The target is a CoA-binding domain-containing protein from Bacteroidota.

Target sequence: MKKKTLVLGASLKPNRYSNIAINRLVSNNQPTVAIGLREGTVNGVTIEKEQVDFKDIDTVTLYLGAKHQPEYYEYIVSLNPKRVIFNPGTENPEFYKILKANNIEVDLACTLVMLATNQY

Starting minibinder sequence: QTPMQALIDLAQLVIRELEGAIEDKEPMEEIEHLIRFLDYFLKYIAKHHRTSSDKMNRRQLRIFRRIQRRFKRALRKVYG

This is the structural model for those sequences.
């Protein structure tokens, strides 16, 4: 039931999908951590600027375009999540290959849709 | 609240944000991101309606068709 989630590409701006995702994850009772460009807090979740070694991450949900993902490849693999969700606009076949080679599920989906439809 | 209603609510949020972004002349990158997101939601709603028992009712269908019309109008403003 609980899927500890890293929101990568988090924003403090309320109209950004990563911000909405944090709120919806928290209201869905999912443990949530976040990394973004600016430090701050969204619904009790601190946005970190650094690649913190978070433990027990089940899911990484991406809100970064493909060109910004390479600096996170090793980091995300090191977290050893069960899955990485590629939200619309974040598709990256190069990263799919890396994730699959490390037995991490590639999920081409939308976290907001999955939460809305009880499929998270 | 049903999954279909939640999806319709999300699409209504996104079309409002897209219309606002266009009116406020936000950067094209931001507008195109909203377009991609709304396109995804509308396709998902149509698929959910077609493939599940959670069908749009008459009211939800009216709202959905209105969002589609608003989206077409928005696309003409951006690319027309």
């Amino acid at each position: 039931m609980k899927k500890k989630t890293l929101v990568l590409g988090a924003s403090l701006k309320p109209n950004r999908y990563s911000n909405i995702a944090i709120n919806r994850l928290v209201s869905n009772n999912q443990p949530t951590v976040a990394i973004g460009l600016r430090e701050g807090t969204v619904n009790g979740v601190t946005i970190e600027k650094e690649q913190v070694d978070f433990k027990d991450i089940d899911t990484v949900t991406l809100y970064l375009g493909a060109k910004h993902q390479p600096e996170y490849y090793e980091y995300i693999v090191s977290l050893n999540p069960k899955r990485v969700i590629f939200n619309p606009g974040t598709e990256n076949p190069e990263f799919y290959k890396i994730l699959k080679a490390n037995n991490i599920e590639v999920d081409l989906a939308c976290t907001l849709v999955m939460l809305a439809t009880n499929q998270y | 609240q049903t999954p279909m209603q939640a999806l319709i609510d999300l699409a209504q949020l996104v079309i409002r944000e897209l219309e606002g972004a266009i009116e406020d002349k936000e950067p094209m990158e931001e507008i195109e991101h909203l377009i991609r997101f709304l396109d995804y939601f509308l396709k998902y709603i149509a698929k959910h309606h077609r493939t599940s028992s959670d069908k749009m009712n008459r009211r939800q269908l009216r709202i959905f068709r209105r969002i589609q019309r608003r989206f077409k109008r928005a696309l003409r403003k951006v690319y027309g």

All structures and binding outcomes here are computed predictions, not laboratory measurements.

Problem: Assume F37V is introduced into the starting binder, the first parent sequence. Is binding predicted to drop?

Solution: No, it is predicted to stay level, so the parent sequence stands. F37, on the binder's second helix, rests against target Y17, P88 and C110. Valine only grazes Y17, and binder H33 loses its contact there too. The ring appears to contribute less than its contacts suggest.

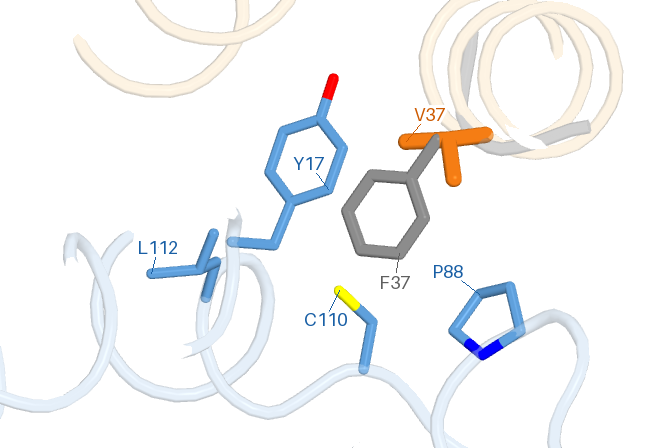
F37V, with the old side chain in gray, the new one in orange, and target Y17, P88, C110 and L112 in blue. The close-ups each come from a single predicted structure, whose polar contacts are dashed; the description keeps to bonds found in a majority of the models.

Problem: If the parent sequence acquires F41Y, which way would predicted binding move?

Solution: Downward, most likely. F41, on the binder's second helix, lies against target C110 and V113. The tyrosine variant cannot be placed reliably, so its contacts are unknown. One possibility is that the added hydroxyl is poorly accommodated on this nonpolar patch.

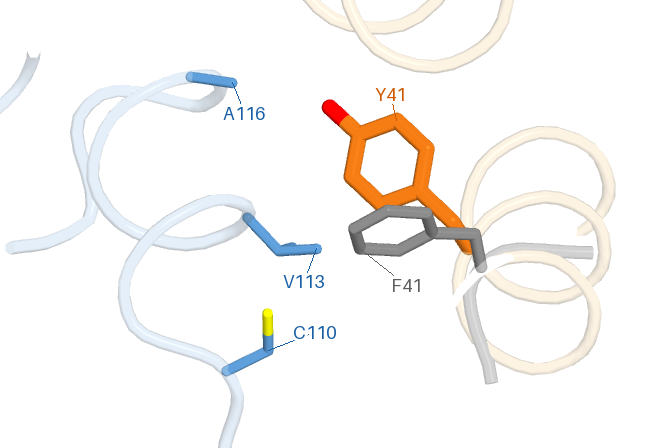
F41Y beside target C110, V113 and A116.

Problem: Sort E17L into one of three bins: stronger binder, weaker binder, or no change.

Solution: Stronger binder, by prediction, and E17L joins the parent sequence. The glutamate on the binder's first helix touches target N15, while leucine also reaches target Y17. Binder H33 trades its contact with Y17 for a hydrogen bond to the backbone of target P88. A nonpolar side chain probably suits the tyrosine ring better than a carboxylate does.

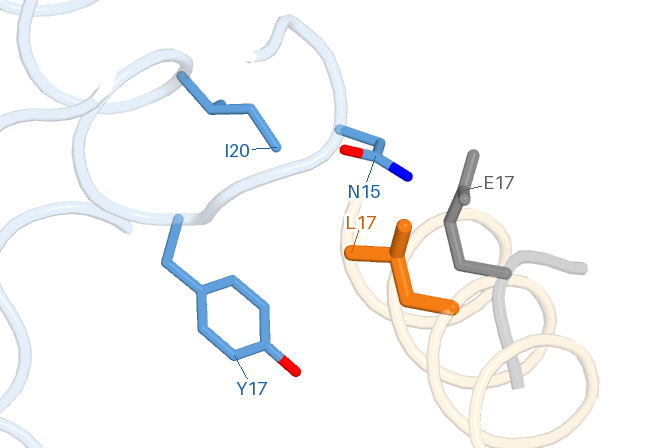
E17L beside target N15, Y17 and I20.

Problem: Is L10W a predicted upgrade over the parent sequence for binding?

Solution: No, it is a large predicted downgrade. L10, on the binder's first helix, meets target L112. Tryptophan keeps that contact and adds target I20 and R24. The contacts alone do not explain the loss, though the bulky ring may fit awkwardly between the two proteins.

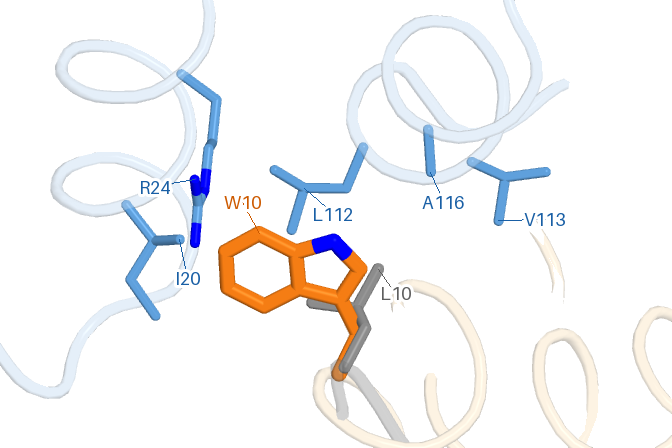
L10W among target I20, R24, L112, V113 and A116.

Problem: Is the L10I variant expected to bind better than the parent sequence?

Solution: No, it is a predicted step backward. Isoleucine touches target R24 instead of L112, while binder L7 picks up target A116 and binder F41 picks up L112. Isoleucine matches leucine in size but branches nearer the backbone, which suggests that shape matters at this position.

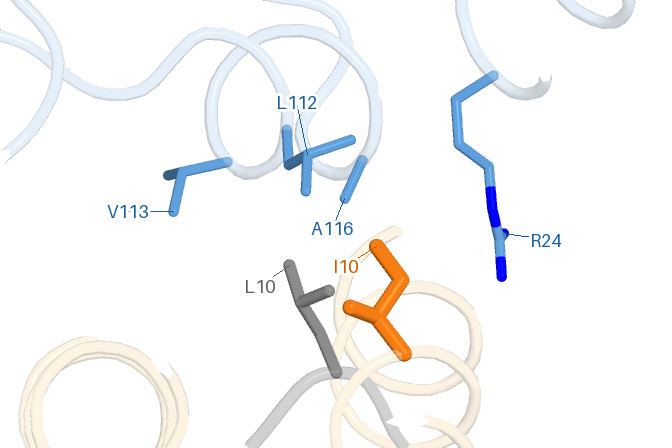
L10I among target R24, L112, V113 and A116.

Problem: Suppose L13Y is introduced. Is binding predicted to drop?

Solution: Yes, it is predicted to drop. L13, on the binder's first helix, leans on target I20, whereas tyrosine finds no lasting partner. Losing a hydrophobic pairing between aliphatic side chains is a plausible cause.

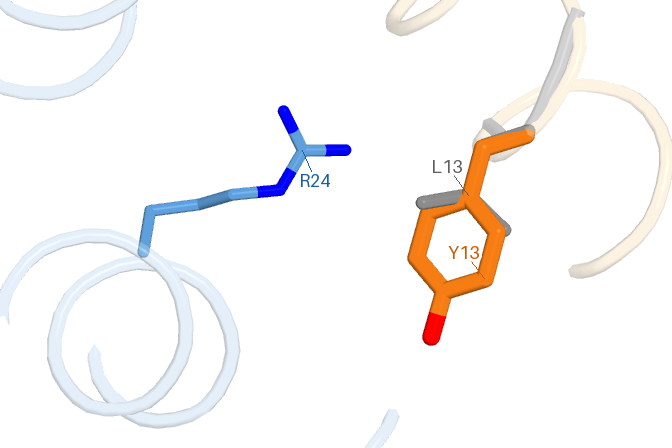
L13Y near target R24, with the old binder superimposed on the new pose.

Problem: If the parent sequence takes on L34K, where does predicted binding go?

Solution: Sharply upward, and L34K is carried forward with E17L. L34, on the binder's second helix, sits against target Y17. Lysine preserves that contact and adds a hydrogen bond to the backbone of target N15. Binder E26 also gains a hydrogen bond to N15, and binder F41 meets target L112. Lysine offers both a hydrocarbon stem for packing and a polar tip, and the new bonds apparently outweigh its closeness to the positive charge of target R16.

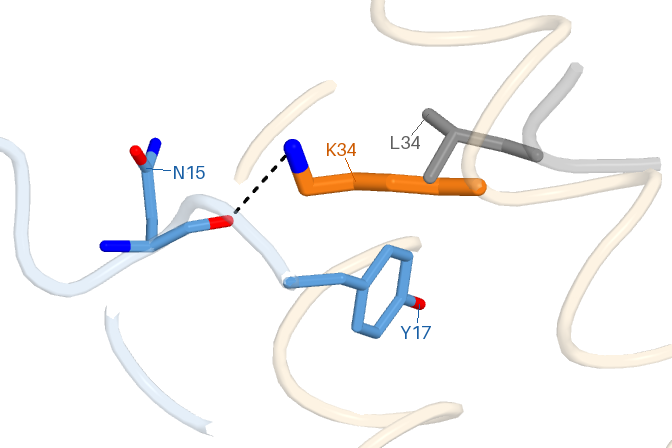
L34K beside target N15 and Y17.

Problem: Which bin does V14A belong in: stronger binder, weaker binder, or no change?

Solution: Stronger binder, as modelled, so V14A enters the parent sequence too. V14, on the binder's first helix, presses on target Y17, which alanine merely brushes. Binder L17 and F41 now settle against Y17 as binder K34 leaves it. F41 also gives up target L112, and binder L10 gains target V113. The smaller side chain may let its neighbors fit better around the tyrosine.

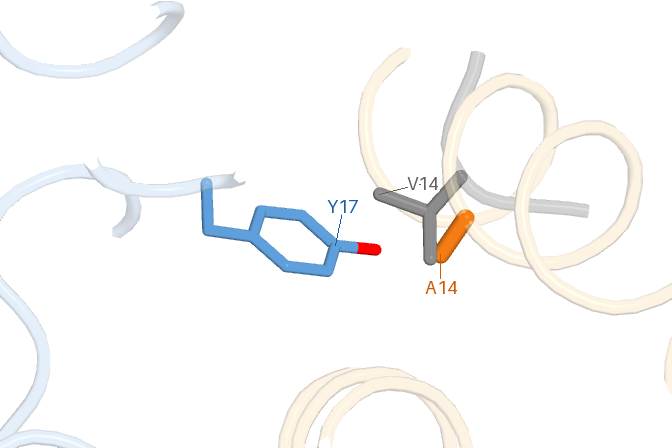
V14A beside target Y17.

Problem: Is E30W an upgrade in predicted binding?

Solution: No, it is a sideways move, and it is not kept. E30, on the binder's second helix, lies along target R16 and forms a salt bridge with it. Tryptophan retains the packing without the charge pairing, and binder K34 loses its hydrogen bond to target N15. The broad ring might compensate, or those polar links may be dispensable in this parent sequence.

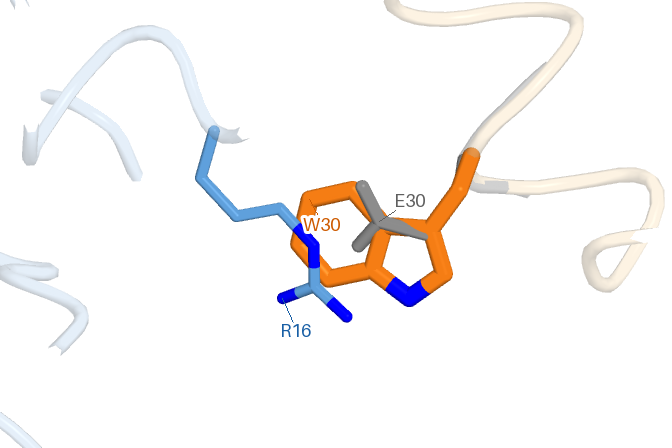
E30W beside target R16.

Problem: Does the E26K variant improve on the parent sequence's predicted binding?

Solution: No, it is on par. E26, in the loop between the binder's first two helices, makes a hydrogen bond to target N15 and a salt bridge to target R16. Lysine holds no consistent contact. Such polar interactions compete with water, which may explain why losing them costs so little.

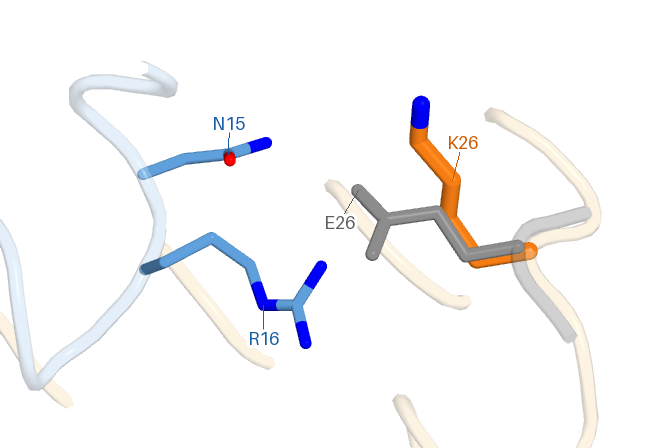
E26K near target N15 and R16.

Problem: Assume R36N is introduced. Is binding predicted to fall?

Solution: No, it is predicted to hold steady. R36, on the binder's second helix, lies over target P88 and G89 and forms a salt bridge with target E91. Asparagine keeps the loop contacts but drops the bridge, suggesting that this charge pair adds little.

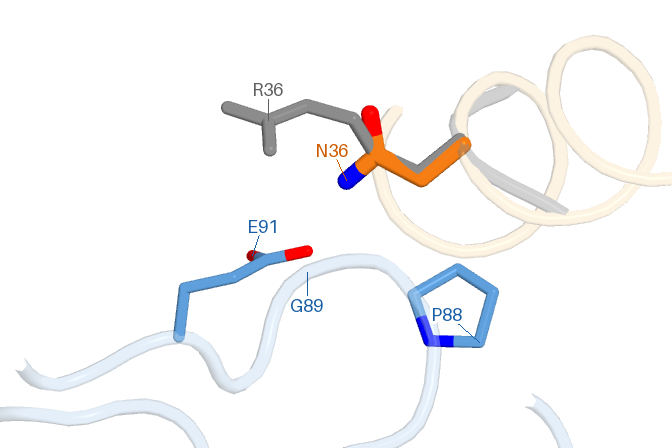
R36N beside target P88, G89 and E91.

Problem: Were the parent sequence to acquire F37M, which direction would predicted binding move?

Solution: Probably nowhere; it stays flat. Binder F37 now touches target Y17, Y63, P88 and C110. Methionine keeps Y17 and P88, while binder H33 gains a contact with Y17. A flexible nonpolar side chain seems to serve as well as the ring.

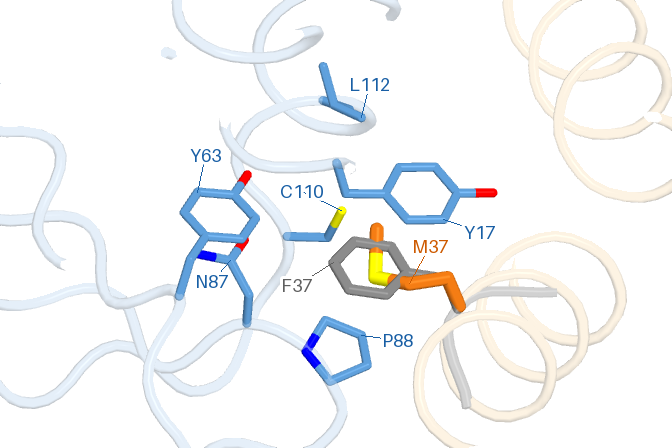
F37M among target Y17, Y63, N87, P88, C110 and L112.

Problem: On the current parent sequence, does F37V sort as stronger binder, weaker binder, or no change?

Solution: No change is predicted, as in the opening round. Valine retains only target Y17, and binder Y40 loses target A109. Binder H33 gains a contact with Y17 and a hydrogen bond to the backbone of target P88. That could help, but the earlier tie comes without it, so position 37 may simply be tolerant.

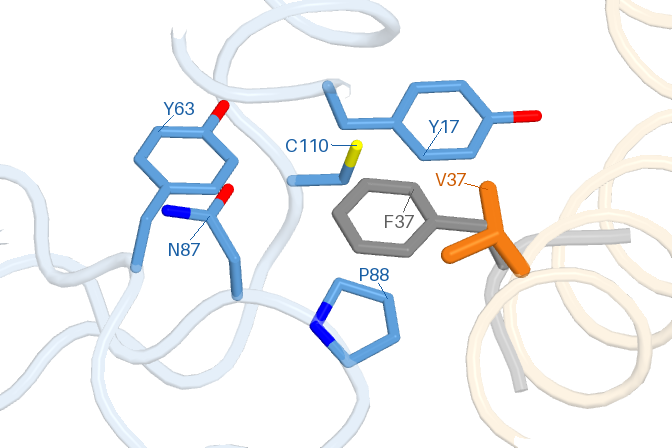
F37V among target Y17, Y63, N87, P88 and C110.

Problem: Is A14Q an upgrade over the parent sequence for binding?

Solution: No, it is a predicted downgrade. Glutamine lies against target Y17, which alanine hardly reaches. Binder F41 loses Y17, and binder K34 returns to that ring while losing its hydrogen bond to target N15. Binder L10 swaps target V113 for R24, and binder H33 bonds to the backbone of target P88. Much of the V14A rearrangement is undone, supporting the inference that position 14 is best kept small.

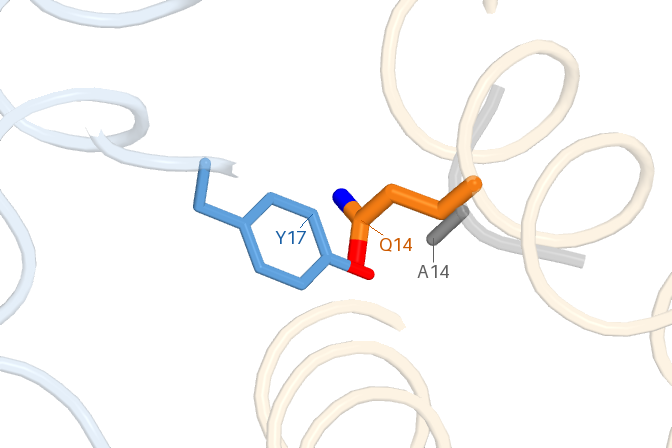
A14Q beside target Y17.

Problem: Is the R36A variant an improvement in predicted binding?

Solution: No, it is about even. Alanine still touches target P88 but gives up target G89 and the salt bridge to target E91. Most of the arginine side chain therefore looks dispensable.

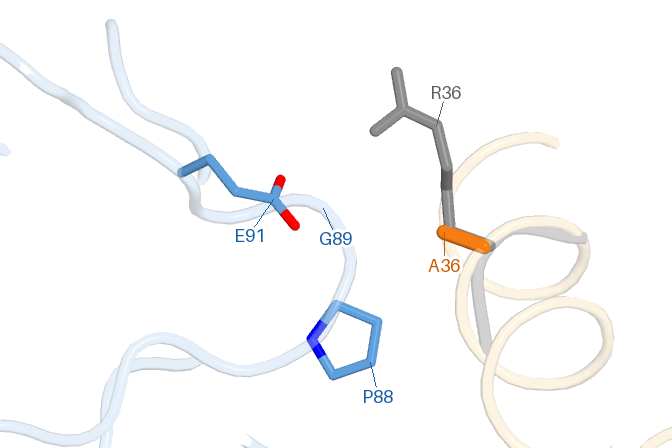
R36A near target P88, G89 and E91.

Problem: Suppose the substitution is F37L. Is binding predicted to drop?

Solution: No, it is predicted to stay level. Leucine holds target Y17 and P88 but releases Y63 and C110. Binder H33 gains Y17, and binder Y40 loses target A109. Like methionine and valine, leucine suggests that aromaticity is optional here.

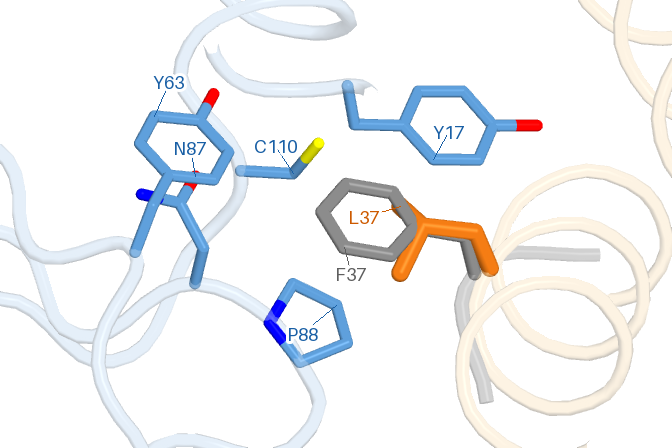
F37L among target Y17, Y63, N87, P88 and C110.

Problem: If the parent sequence acquires E30A, which way would predicted binding shift?

Solution: Probably neither way. Alanine loses the glutamate's packing and salt bridge with target R16, and binder K34 again loses its hydrogen bond to target N15. With no ring to compensate, the simpler reading of both E30 substitutions is that these links are dispensable. That hydrogen bond alone is thus unlikely to explain the benefit of L34K.

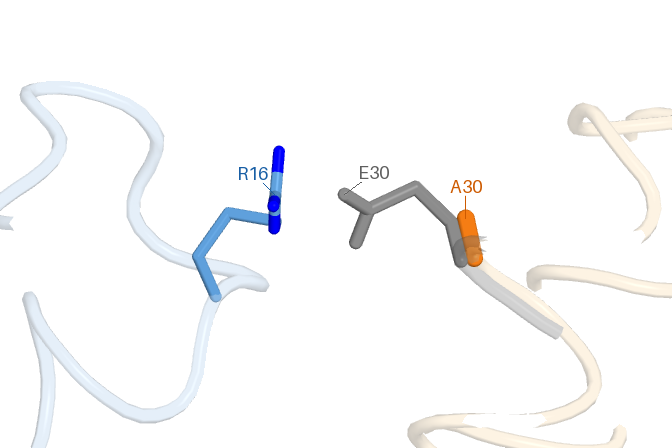
E30A near target R16.

Problem: Place R36V in a bin: stronger binder, weaker binder, or no change.

Solution: No change, by prediction. Valine keeps target P88 and loses G89 and E91, while binder Y40 slips off target A109. Charged, polar and nonpolar residues all fare alike at binder position 36, and each touches P88.

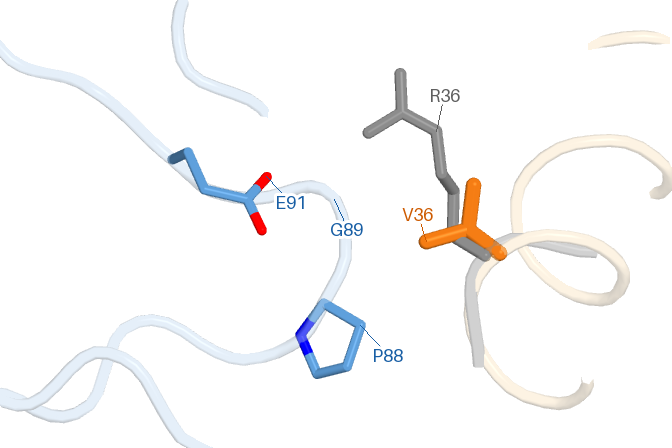
R36V near target P88, G89 and E91.

Problem: With L34K+V14A now in the parent sequence, is L10W an upgrade for binding?

Solution: No, it is again a predicted downgrade, though less severe. Leucine rests on target L112 and V113, whereas tryptophan touches target I20, R24 and L112. Binder A6 loses target A116, and binder L13 loses I20. The large ring seems to make its contacts at its neighbors' expense.

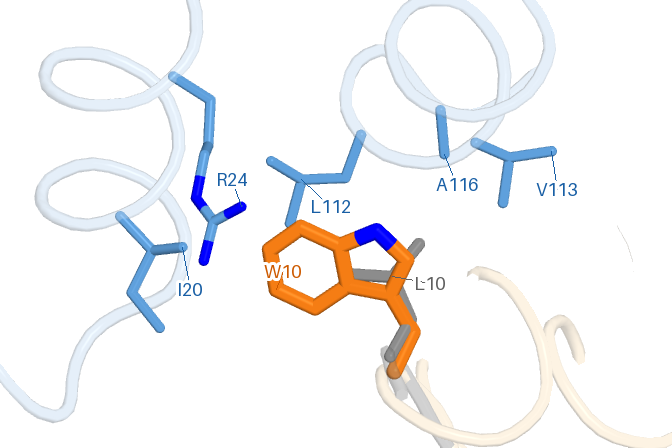
L10W among target I20, R24, L112, V113 and A116.

The best design overall carries V14A+E17L+L34K. It is predicted to bind far better than the starting sequence, and its interface is modelled with confidence.

Final sequence: QTPMQALIDLAQLAIRLLEGAIEDKEPMEEIEHKIRFLDYFLKYIAKHHRTSSDKMNRRQLRIFRRIQRRFKRALRKVYG

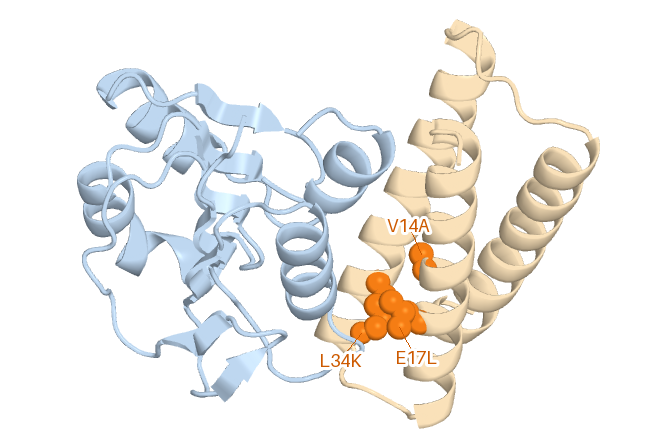
The final complex, with the target in pale blue, the binder in pale orange, and side chains that differ from the start as orange spheres.

The predictions favor a binder that lays well-fitted nonpolar side chains on target I20, C110, L112 and V113. On the binder, that means leucine at positions 10 and 13 and phenylalanine at 41. Binder P3, A6, L7, Y40 and Y44 extend this surface, although no round tests them. Around target N15 and Y17, the preferred binder residues are a small alanine at 14, a nonpolar leucine at 17 and a long, polar-tipped lysine at 34, which brings the largest predicted gain.

Binder position 37 accepts several nonpolar side chains, and the salt bridges from binder positions 26, 30 and 36 can each be removed singly with little predicted effect. The predictions advise against tryptophan or isoleucine at 10, tyrosine at 13 or 41, and larger residues such as valine or glutamine at 14. On this target, they reward fit more than additional contacts.